The target is a nucleotidyltransferase domain-containing protein from an unclassified Cenarchaeum, possibly just one domain of it.

Target sequence: MSVMCDTPDRLDIIKPDLDKIVTKIVDNHDPIRIILFGSYARGTTGKHSDIDLLVVMDSGKKEGAGARIINTLAFVSDIPQDVVVTTPDDIERIGDDTGYVIYYALKDGIMLYER

The starting design is an 87-residue minibinder: MEKAEQLNEILDILSNGKMSEEVRYQFIKAIQRLLNNPEFDRYEDPEKGIVLEKEVKGDTKILTISYKDEKVIVEVTKEYVKLISQQ

Modelled complex:
């Protein structure tokens, strides 16, 4: 028997944390998009699952953005986050390449914010 | 000063202002995981010279943070992140 059908409301449970996370990123970093991916997006979370976020930034803002964003989020939620930063140029260049995590995030992710 | 800014300043002290963005990201992720998961009380990356240790004292968590030859002891509560000592 699968227990995965017992998680239809997992996003509802973390929604308050997701709202705070989105607000913090938007207010401090002005992203183009924020996409939830990984186990929370798939509904397959385990005990130590991170909130996986793809953050699309303007091309000139990519350098060091992952560290700046994760620092902004350090004390926002009890659930750890993991942040992948990309740009529209990267998406155009490698967004269809299954060797990159951004392919799966764009294909199966849940959009939390779009500018 | 917010807790995230307090932590960032402590990491600058630990590294004499020379922590790369990659290492800073790694530290913040490890600290977040340690502070929020009672099952974890230690994190190591020997190749980068990183060691984190957590001790829980009531509502306060004490982090011992090592980076290469530097070590700090940090007090973390709901209200603040504070450098207690540097070794």
């Amino acid at each position: 028997m699968s227990v995965m059908c017992d998680t239809p409301d997992r996003l509802d449970i973390i929604k308050p944390d997701l709202d705070k996370i989105v607000t913090k990123i938007v207010d401090n970093h002005d992203p183009i998009r924020i996409i939830l991916f990984g186990s929370y997006a798939r509904g397959t979370t385990g005990k130590h699952s991170d909130i996986d976020l793809l953050v699309v930034m303007d091309s000139g803002k990519k350098e060091g953005a992952g560290a700046r964003i994760i620092n902004t989020l350090a004390f926002v939620s009890d659930i750890p986050q993991d942040v992948v930063v990309t740009t529209p140029d990267d998406i155009e260049r490698i967004g269809d390449d299954t060797g990159y995590v951004i392919y799966y995030a764009l294909k199966d992710g849940i959009m939390l914010y779009e500018r | 000063m917010e807790k995230a800014e307090q932590l960032n300043e402590i990491l600058d002290i630990l590294s004499n202002g020379k922590m790369s963005e990659e290492v800073r990201y790694q530290f913040i992720k490890a600290i977040q995981r340690l502070l929020n998961n009672p099952e974890f009380d230690r994190y190591e990356d020997p190749e980068k010279g990183i060691v984190l240790e957590k001790e829980v004292k009531g509502d306060t968590k004490i982090l011992t943070i090592s980076y290469k030859d530097e070590k700090v002891i940090v007090e973390v509560t709901k209200e603040y992140v504070k450098l207690i000592s540097q070794q």

The site spans a target helix carrying G66, A67, I70, N71 and A74, a loop from F75 to P80, and a strand from Q81 to V83, with K47, H48 and D50 in another loop. The binder meets it mainly through its second helix, with help from the first. All structures and binding effects here are computed predictions, not measurements.

## Step 1: Q32F+F40N

Binder Q32, in helix 2, hydrogen-bonds to target Q81 and the backbone of L73 and A74, and rests against P80. Binder loop residue F40 touches target H48. Following Q32F+F40N, predicted binding is greatly reduced. No reliable complex emerges. Phenylalanine cannot make glutamine's hydrogen bonds, but either substitution could be responsible.

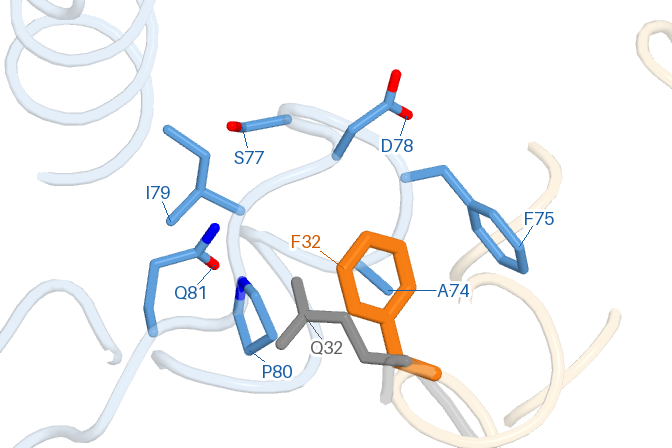
Q32F near target A74, P80 and Q81, with the old side chain gray, the new one orange and target residues blue. Only one of the repeated predictions is pictured each time, with dashes for its possible hydrogen bonds; the description keeps to bonds found in a majority of the models.

## Step 2: N36K+E70A

Binder N36, in helix 2, lies against target D78, while binder E70, in strand 4, has no lasting contact. Were the binder to take on N36K+E70A, the expected result would be improved binding, and this variant becomes the current lead. K36 hydrogen-bonds to the backbone of target A74 and S77 and lies along S77, D78 and P80, while Q32 gives up its bonds to L73 and A74. Lysine's reach plausibly suits the backbone carbonyls here, though its effect is not separated from E70A.

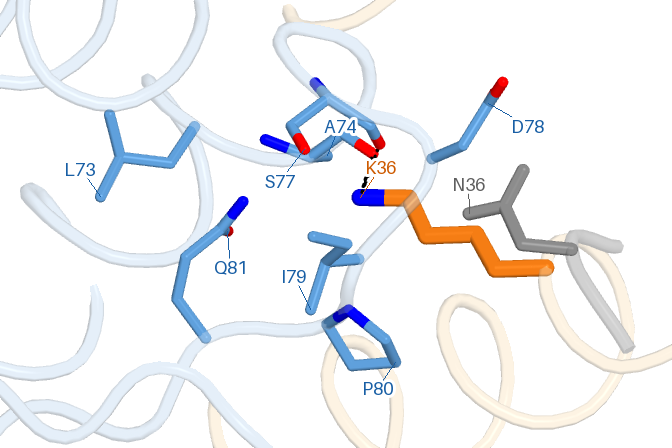
N36K beside target A74, S77, D78 and P80.

## Step 3: Q32K+E39S

Binder Q32 now touches target A74 and P80 and hydrogen-bonds to Q81, including its backbone. Binder loop residue E39 forms a salt bridge with target K47 and a hydrogen bond with H48. According to the prediction, Q32K+E39S binds far worse than the current lead. Its placement is uncertain. Lysine cannot accept hydrogen bonds as glutamine does, and serine removes a charge pair; both may matter.

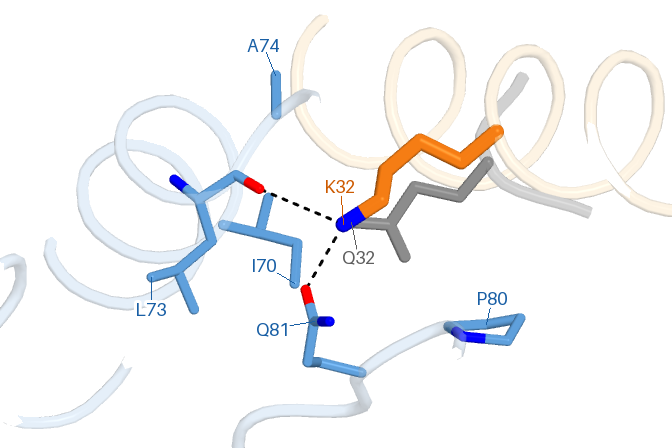
Q32K among target A74, P80 and Q81.

## Step 4: Q32Y

Here binder Q32, the partner of target Q81, changes alone. The Q32Y variant probably binds much less strongly. Tyrosine still meets target A74 and P80, but bonds to the S77 backbone instead of Q81. Binder L7 loses target F75 and K36 loses its A74 bond, although salt bridges form elsewhere. The ring seems to shift the interface where a slimmer amide fits.

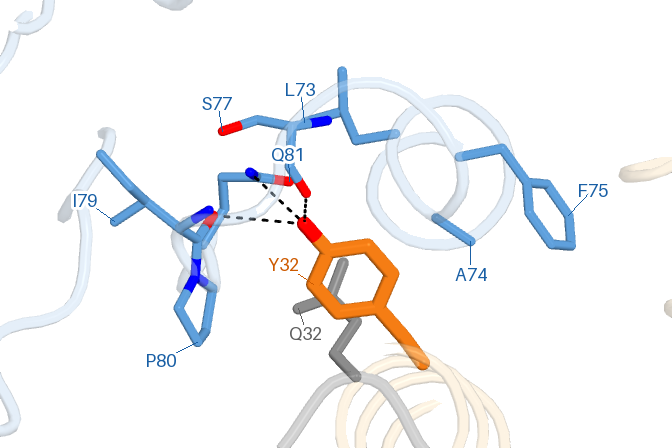
Q32Y near target A74, S77, P80 and Q81.

## Step 5: R33I+F40S

In the current lead, R33 of helix 2 has no stable partner, and F40 touches target H48. Following R33I+F40S, modelled binding is reduced. I33 reaches target P80, but S40 leaves H48, and binder N37 and E39 lose their hydrogen bonds to that histidine. The phenylalanine may hold this loop in place, though R33I could contribute, since K36 also loses P80.

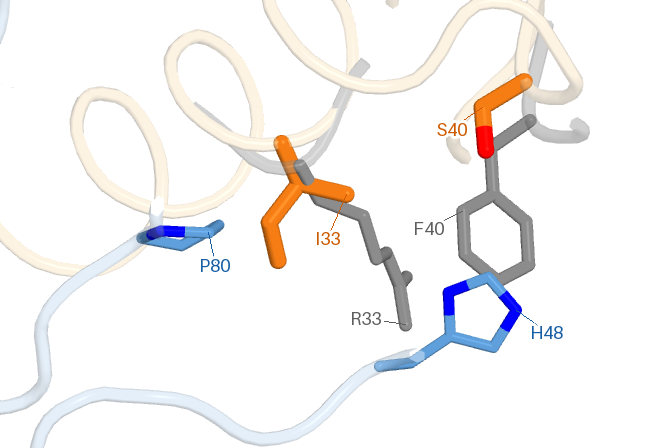
R33I+F40S with target H48 and P80.

## Step 6: I28K+F40M

Binder I28, in helix 2, sits against target I70 and N71, and F40 against H48. Were the binder to take on I28K+F40M, the predicted result would be a large loss of binding. No dependable arrangement is found. Burying a charge beside target I70 is a likely cost, inseparable here from losing the aromatic ring.

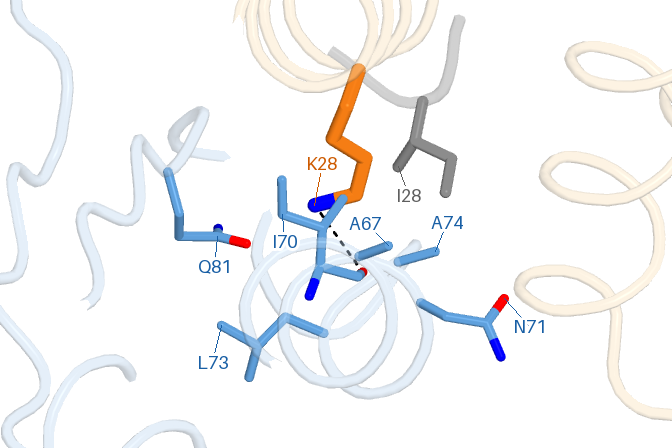
I28K facing target I70, N71 and A74.

## Step 7: E21D

Binder E21, early in helix 2, touches target G64 and A67. According to the prediction, the E21D variant binds better than the current lead, so it is carried forward. Aspartate keeps the charge and only the G64 contact. The contacts do not explain the gain; perhaps a shorter side chain has less freedom to lose on binding.

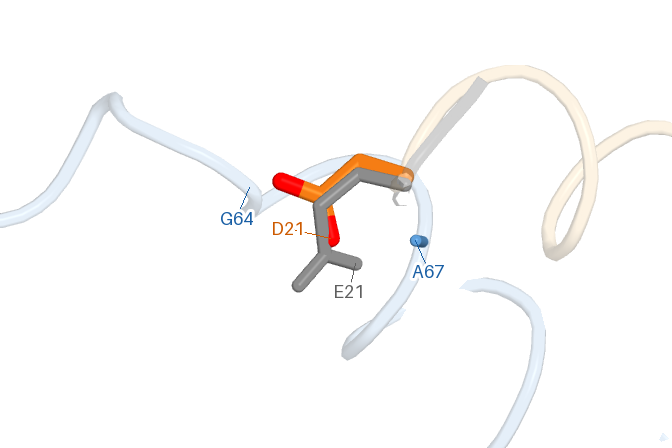
E21D beside target G64 and A67.

## Step 8: L34I

Binder L34 lies in helix 2 without engaging the target. The L34I variant probably binds about as strongly, and is not kept. Isoleucine finds no partner either. Although some contacts elsewhere lapse, a similar hydrophobic residue appears acceptable here.

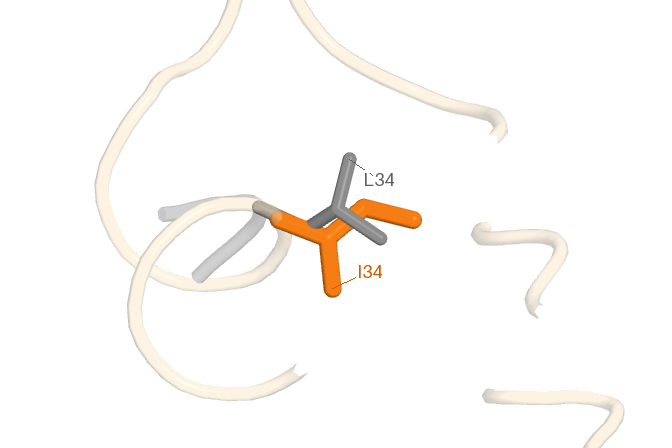
L34I, with no target residue near enough to draw.

## Step 9: Q32N+K36A

Binder Q32 hydrogen-bonds to target L73 and Q81, while K36 bonds to the S77 backbone and lies along D78 and P80. Following Q32N+K36A, computed binding falls sharply. N32 only grazes target A74 and F75, and A36 retains D78 and P80 without the hydrogen bond. Asparagine has the same amide as glutamine but is presumably too short to deliver it; K36A may add to the loss.

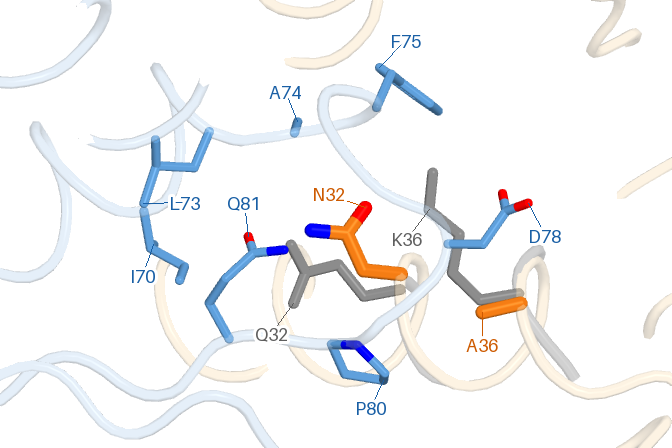
Q32N+K36A near target A74, F75, D78, P80 and Q81.

## Step 10: K29Y+K36Q

Binder K29, in helix 2, forms salt bridges with target D50 and D82, touches I70 and bonds to the Q81 backbone. K36 holds the target loop at S77. Were the binder to take on K29Y+K36Q, a severe loss of binding would be expected. The binder cannot be placed with confidence. Removing a positive charge between two aspartates is a plausible cause, though both lysines change together.

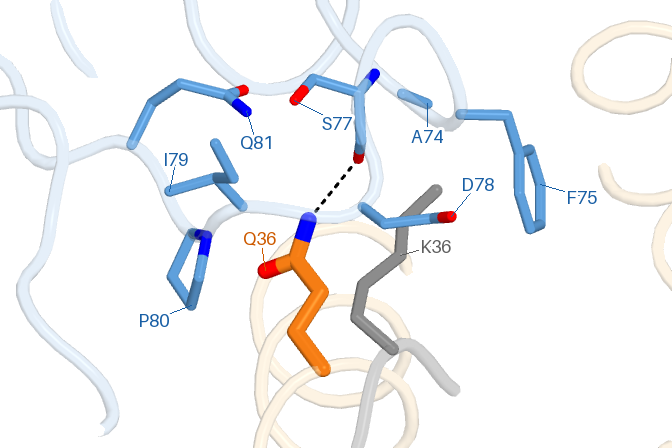
K36Q beside target S77, D78 and P80.

## Step 11: Y25M+K29H

Binder Y25, in helix 2, covers target G66, A67 and I70 and bonds to the V83 backbone; K29 pairs with D50 and D82. According to the prediction, Y25M+K29H binds far worse than the current lead. Methionine preserves the packing but not the V83 bond, and histidine offers only a hydrogen bond to D50. This suggests that packing cannot replace polar links to the target strand.

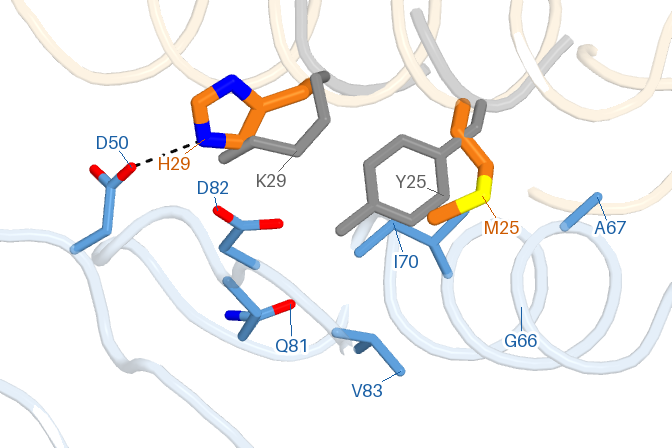
Y25M+K29H with target D50, I70, D82 and V83.

## Step 12: K29L+Q32F

Binder K29 and Q32 both hydrogen-bond to the backbone of target Q81. The K29L+Q32F variant probably binds far less strongly. No trustworthy complex is obtained. Two nonpolar side chains would likely leave this backbone and the nearby aspartates short of partners.

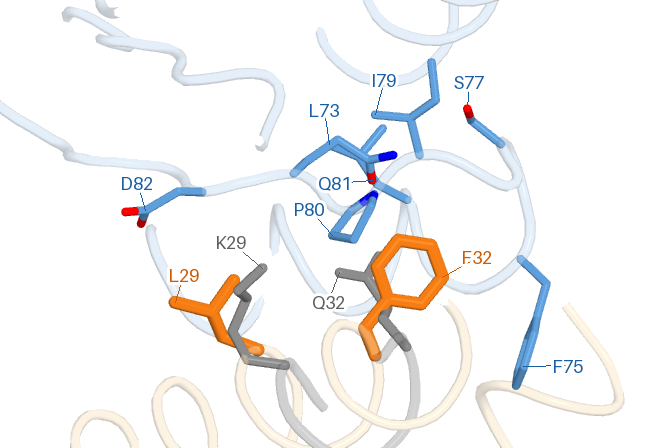
K29L+Q32F near target P80, Q81 and D82.

## Step 13: Y25P+K36Q

Binder Y25 spans the target helix and V83, while K36 contacts S77, D78 and P80. Following Y25P+K36Q, predicted binding drops steeply. The bound geometry is unresolved. Proline removes the ring and may distort helix 2, but K36Q, present in both this loss and step 10, cannot be cleared.

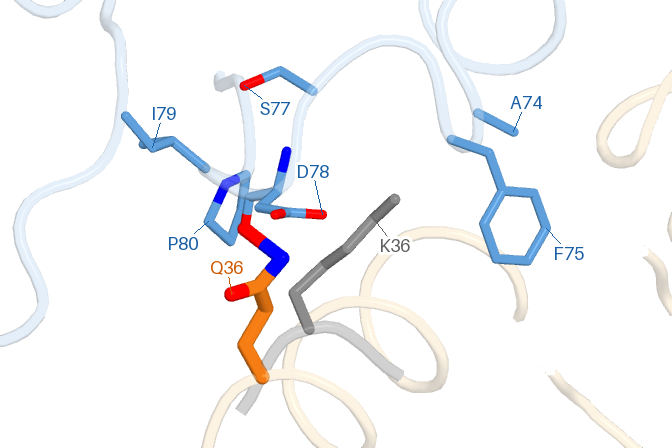
K36Q against the target loop around S77, D78 and P80.

## Step 14: R24Y+K36A

Binder R24, in helix 2, touches target A67, and K36 bonds to the S77 backbone. Were the binder to take on R24Y+K36A, predicted binding would hardly change, so the current lead stays. Y24 merely brushes target N71 and A36 keeps P80, while binder I28 and Q32 regain contacts with A74. Lysine at 36 thus seems dispensable when neighbors compensate, which points to Q32N as the main problem in step 9.

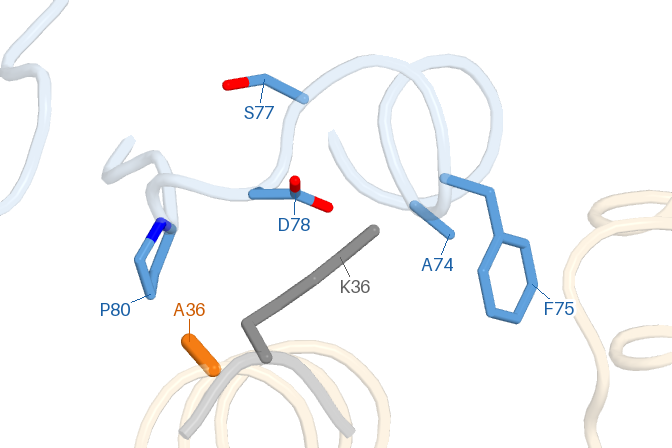
K36A near target S77, D78 and P80.

## Step 15: N8S+R33K

Binder N8, in helix 1, rests on target N71, and R33 has no persistent contact. According to the prediction, N8S+R33K binds better than the current lead, and replaces it. S8 only skims N71, and K33 stays unengaged. A smaller residue at 8 might ease crowding, but the contacts give no clear explanation, and neither substitution is tested alone.

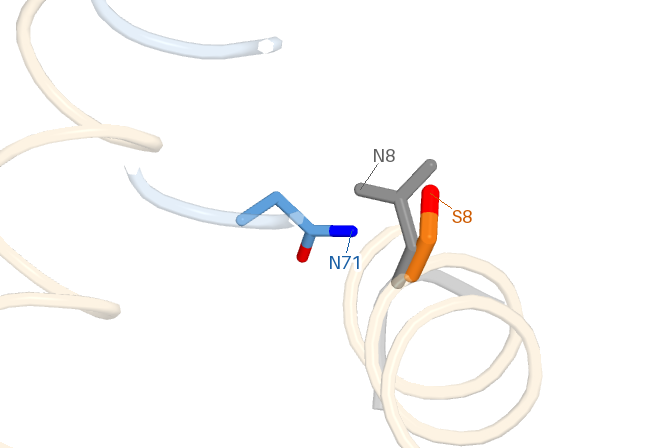
N8S beside target N71.

## Step 16: Y25K+K36W

Binder Y25 now hydrogen-bonds to target D82 and the V83 backbone, and K36 to the backbone of A74 and S77. The Y25K+K36W variant probably binds much more weakly. K25 still covers target G66, A67 and I70 but makes neither bond, W36 touches only D78, and binder K29 loses its Q81 backbone bond. As in step 11, losing hold of the target strand is a likely cause.

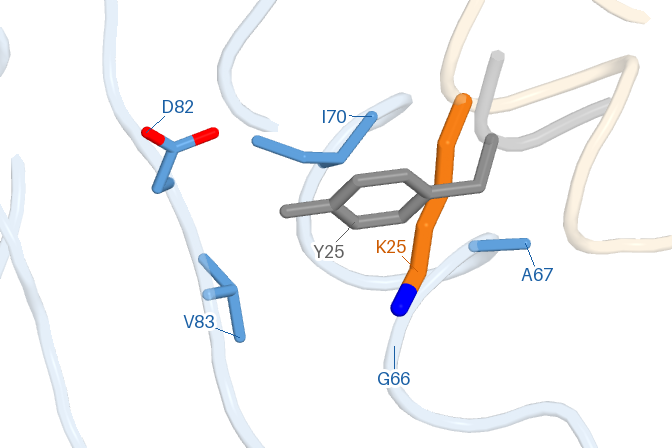
Y25K with target G66, A67, I70, D82 and V83.

## Step 17: K3R+L11I

In binder helix 1, K3 leans on target F75 and L11 has no regular partner. Following K3R+L11I, computed binding is essentially unaltered, and the pair is not kept. Arginine also meets F75, presumably because either long side chain can lie against the ring. New backbone bonds from binder Q32 and K36 bring no evident benefit.

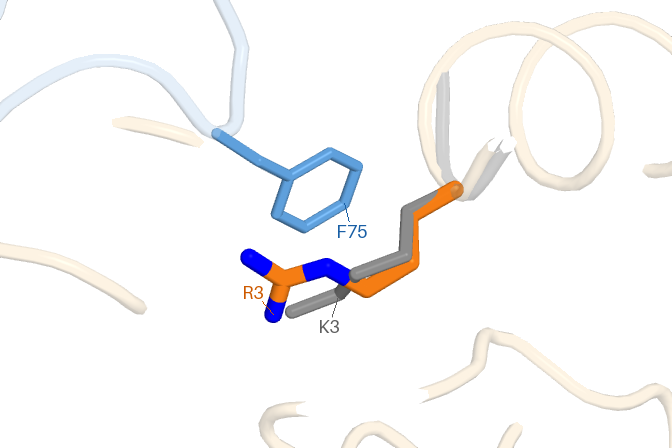
K3R beside target F75.

## What the target wants

The best design carries N8S+E21D+R33K+N36K+E70A and is predicted to bind far better than the start, with a confidently modelled interface.

Final sequence: MEKAEQLSEILDILSNGKMSDEVRYQFIKAIQKLLKNPEFDRYEDPEKGIVLEKEVKGDTKILTISYKDAKVIVEVTKEYVKLISQQ

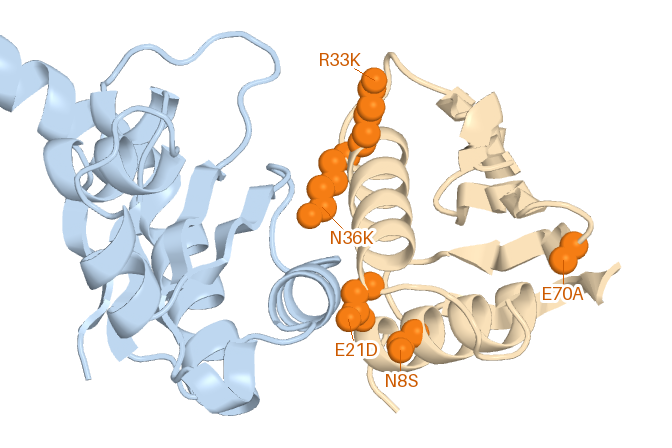
The final complex, with the target pale blue, the binder pale orange and side chains that differ from the start as orange spheres.

The predictions favor an interface carried by binder helix 2, though much of the evidence comes from paired substitutions. They favor tyrosine at 25 to cover the target helix and reach D82 and V83, a hydrophobic residue at 28 against target I70, lysine at 29 for target D50 and the Q81 backbone, and glutamine at 32 to bond with Q81.

Around that core, they favor aspartate at binder position 21, phenylalanine at 40 beside target H48, and serine at 8 together with lysine at 33. Lysine at 36 suits the target loop but appears replaceable. They argue against aromatic, charged or shorter residues at 32, a charge at 28, and any substitution at 25 or 29 that sacrifices the polar links to the target strand.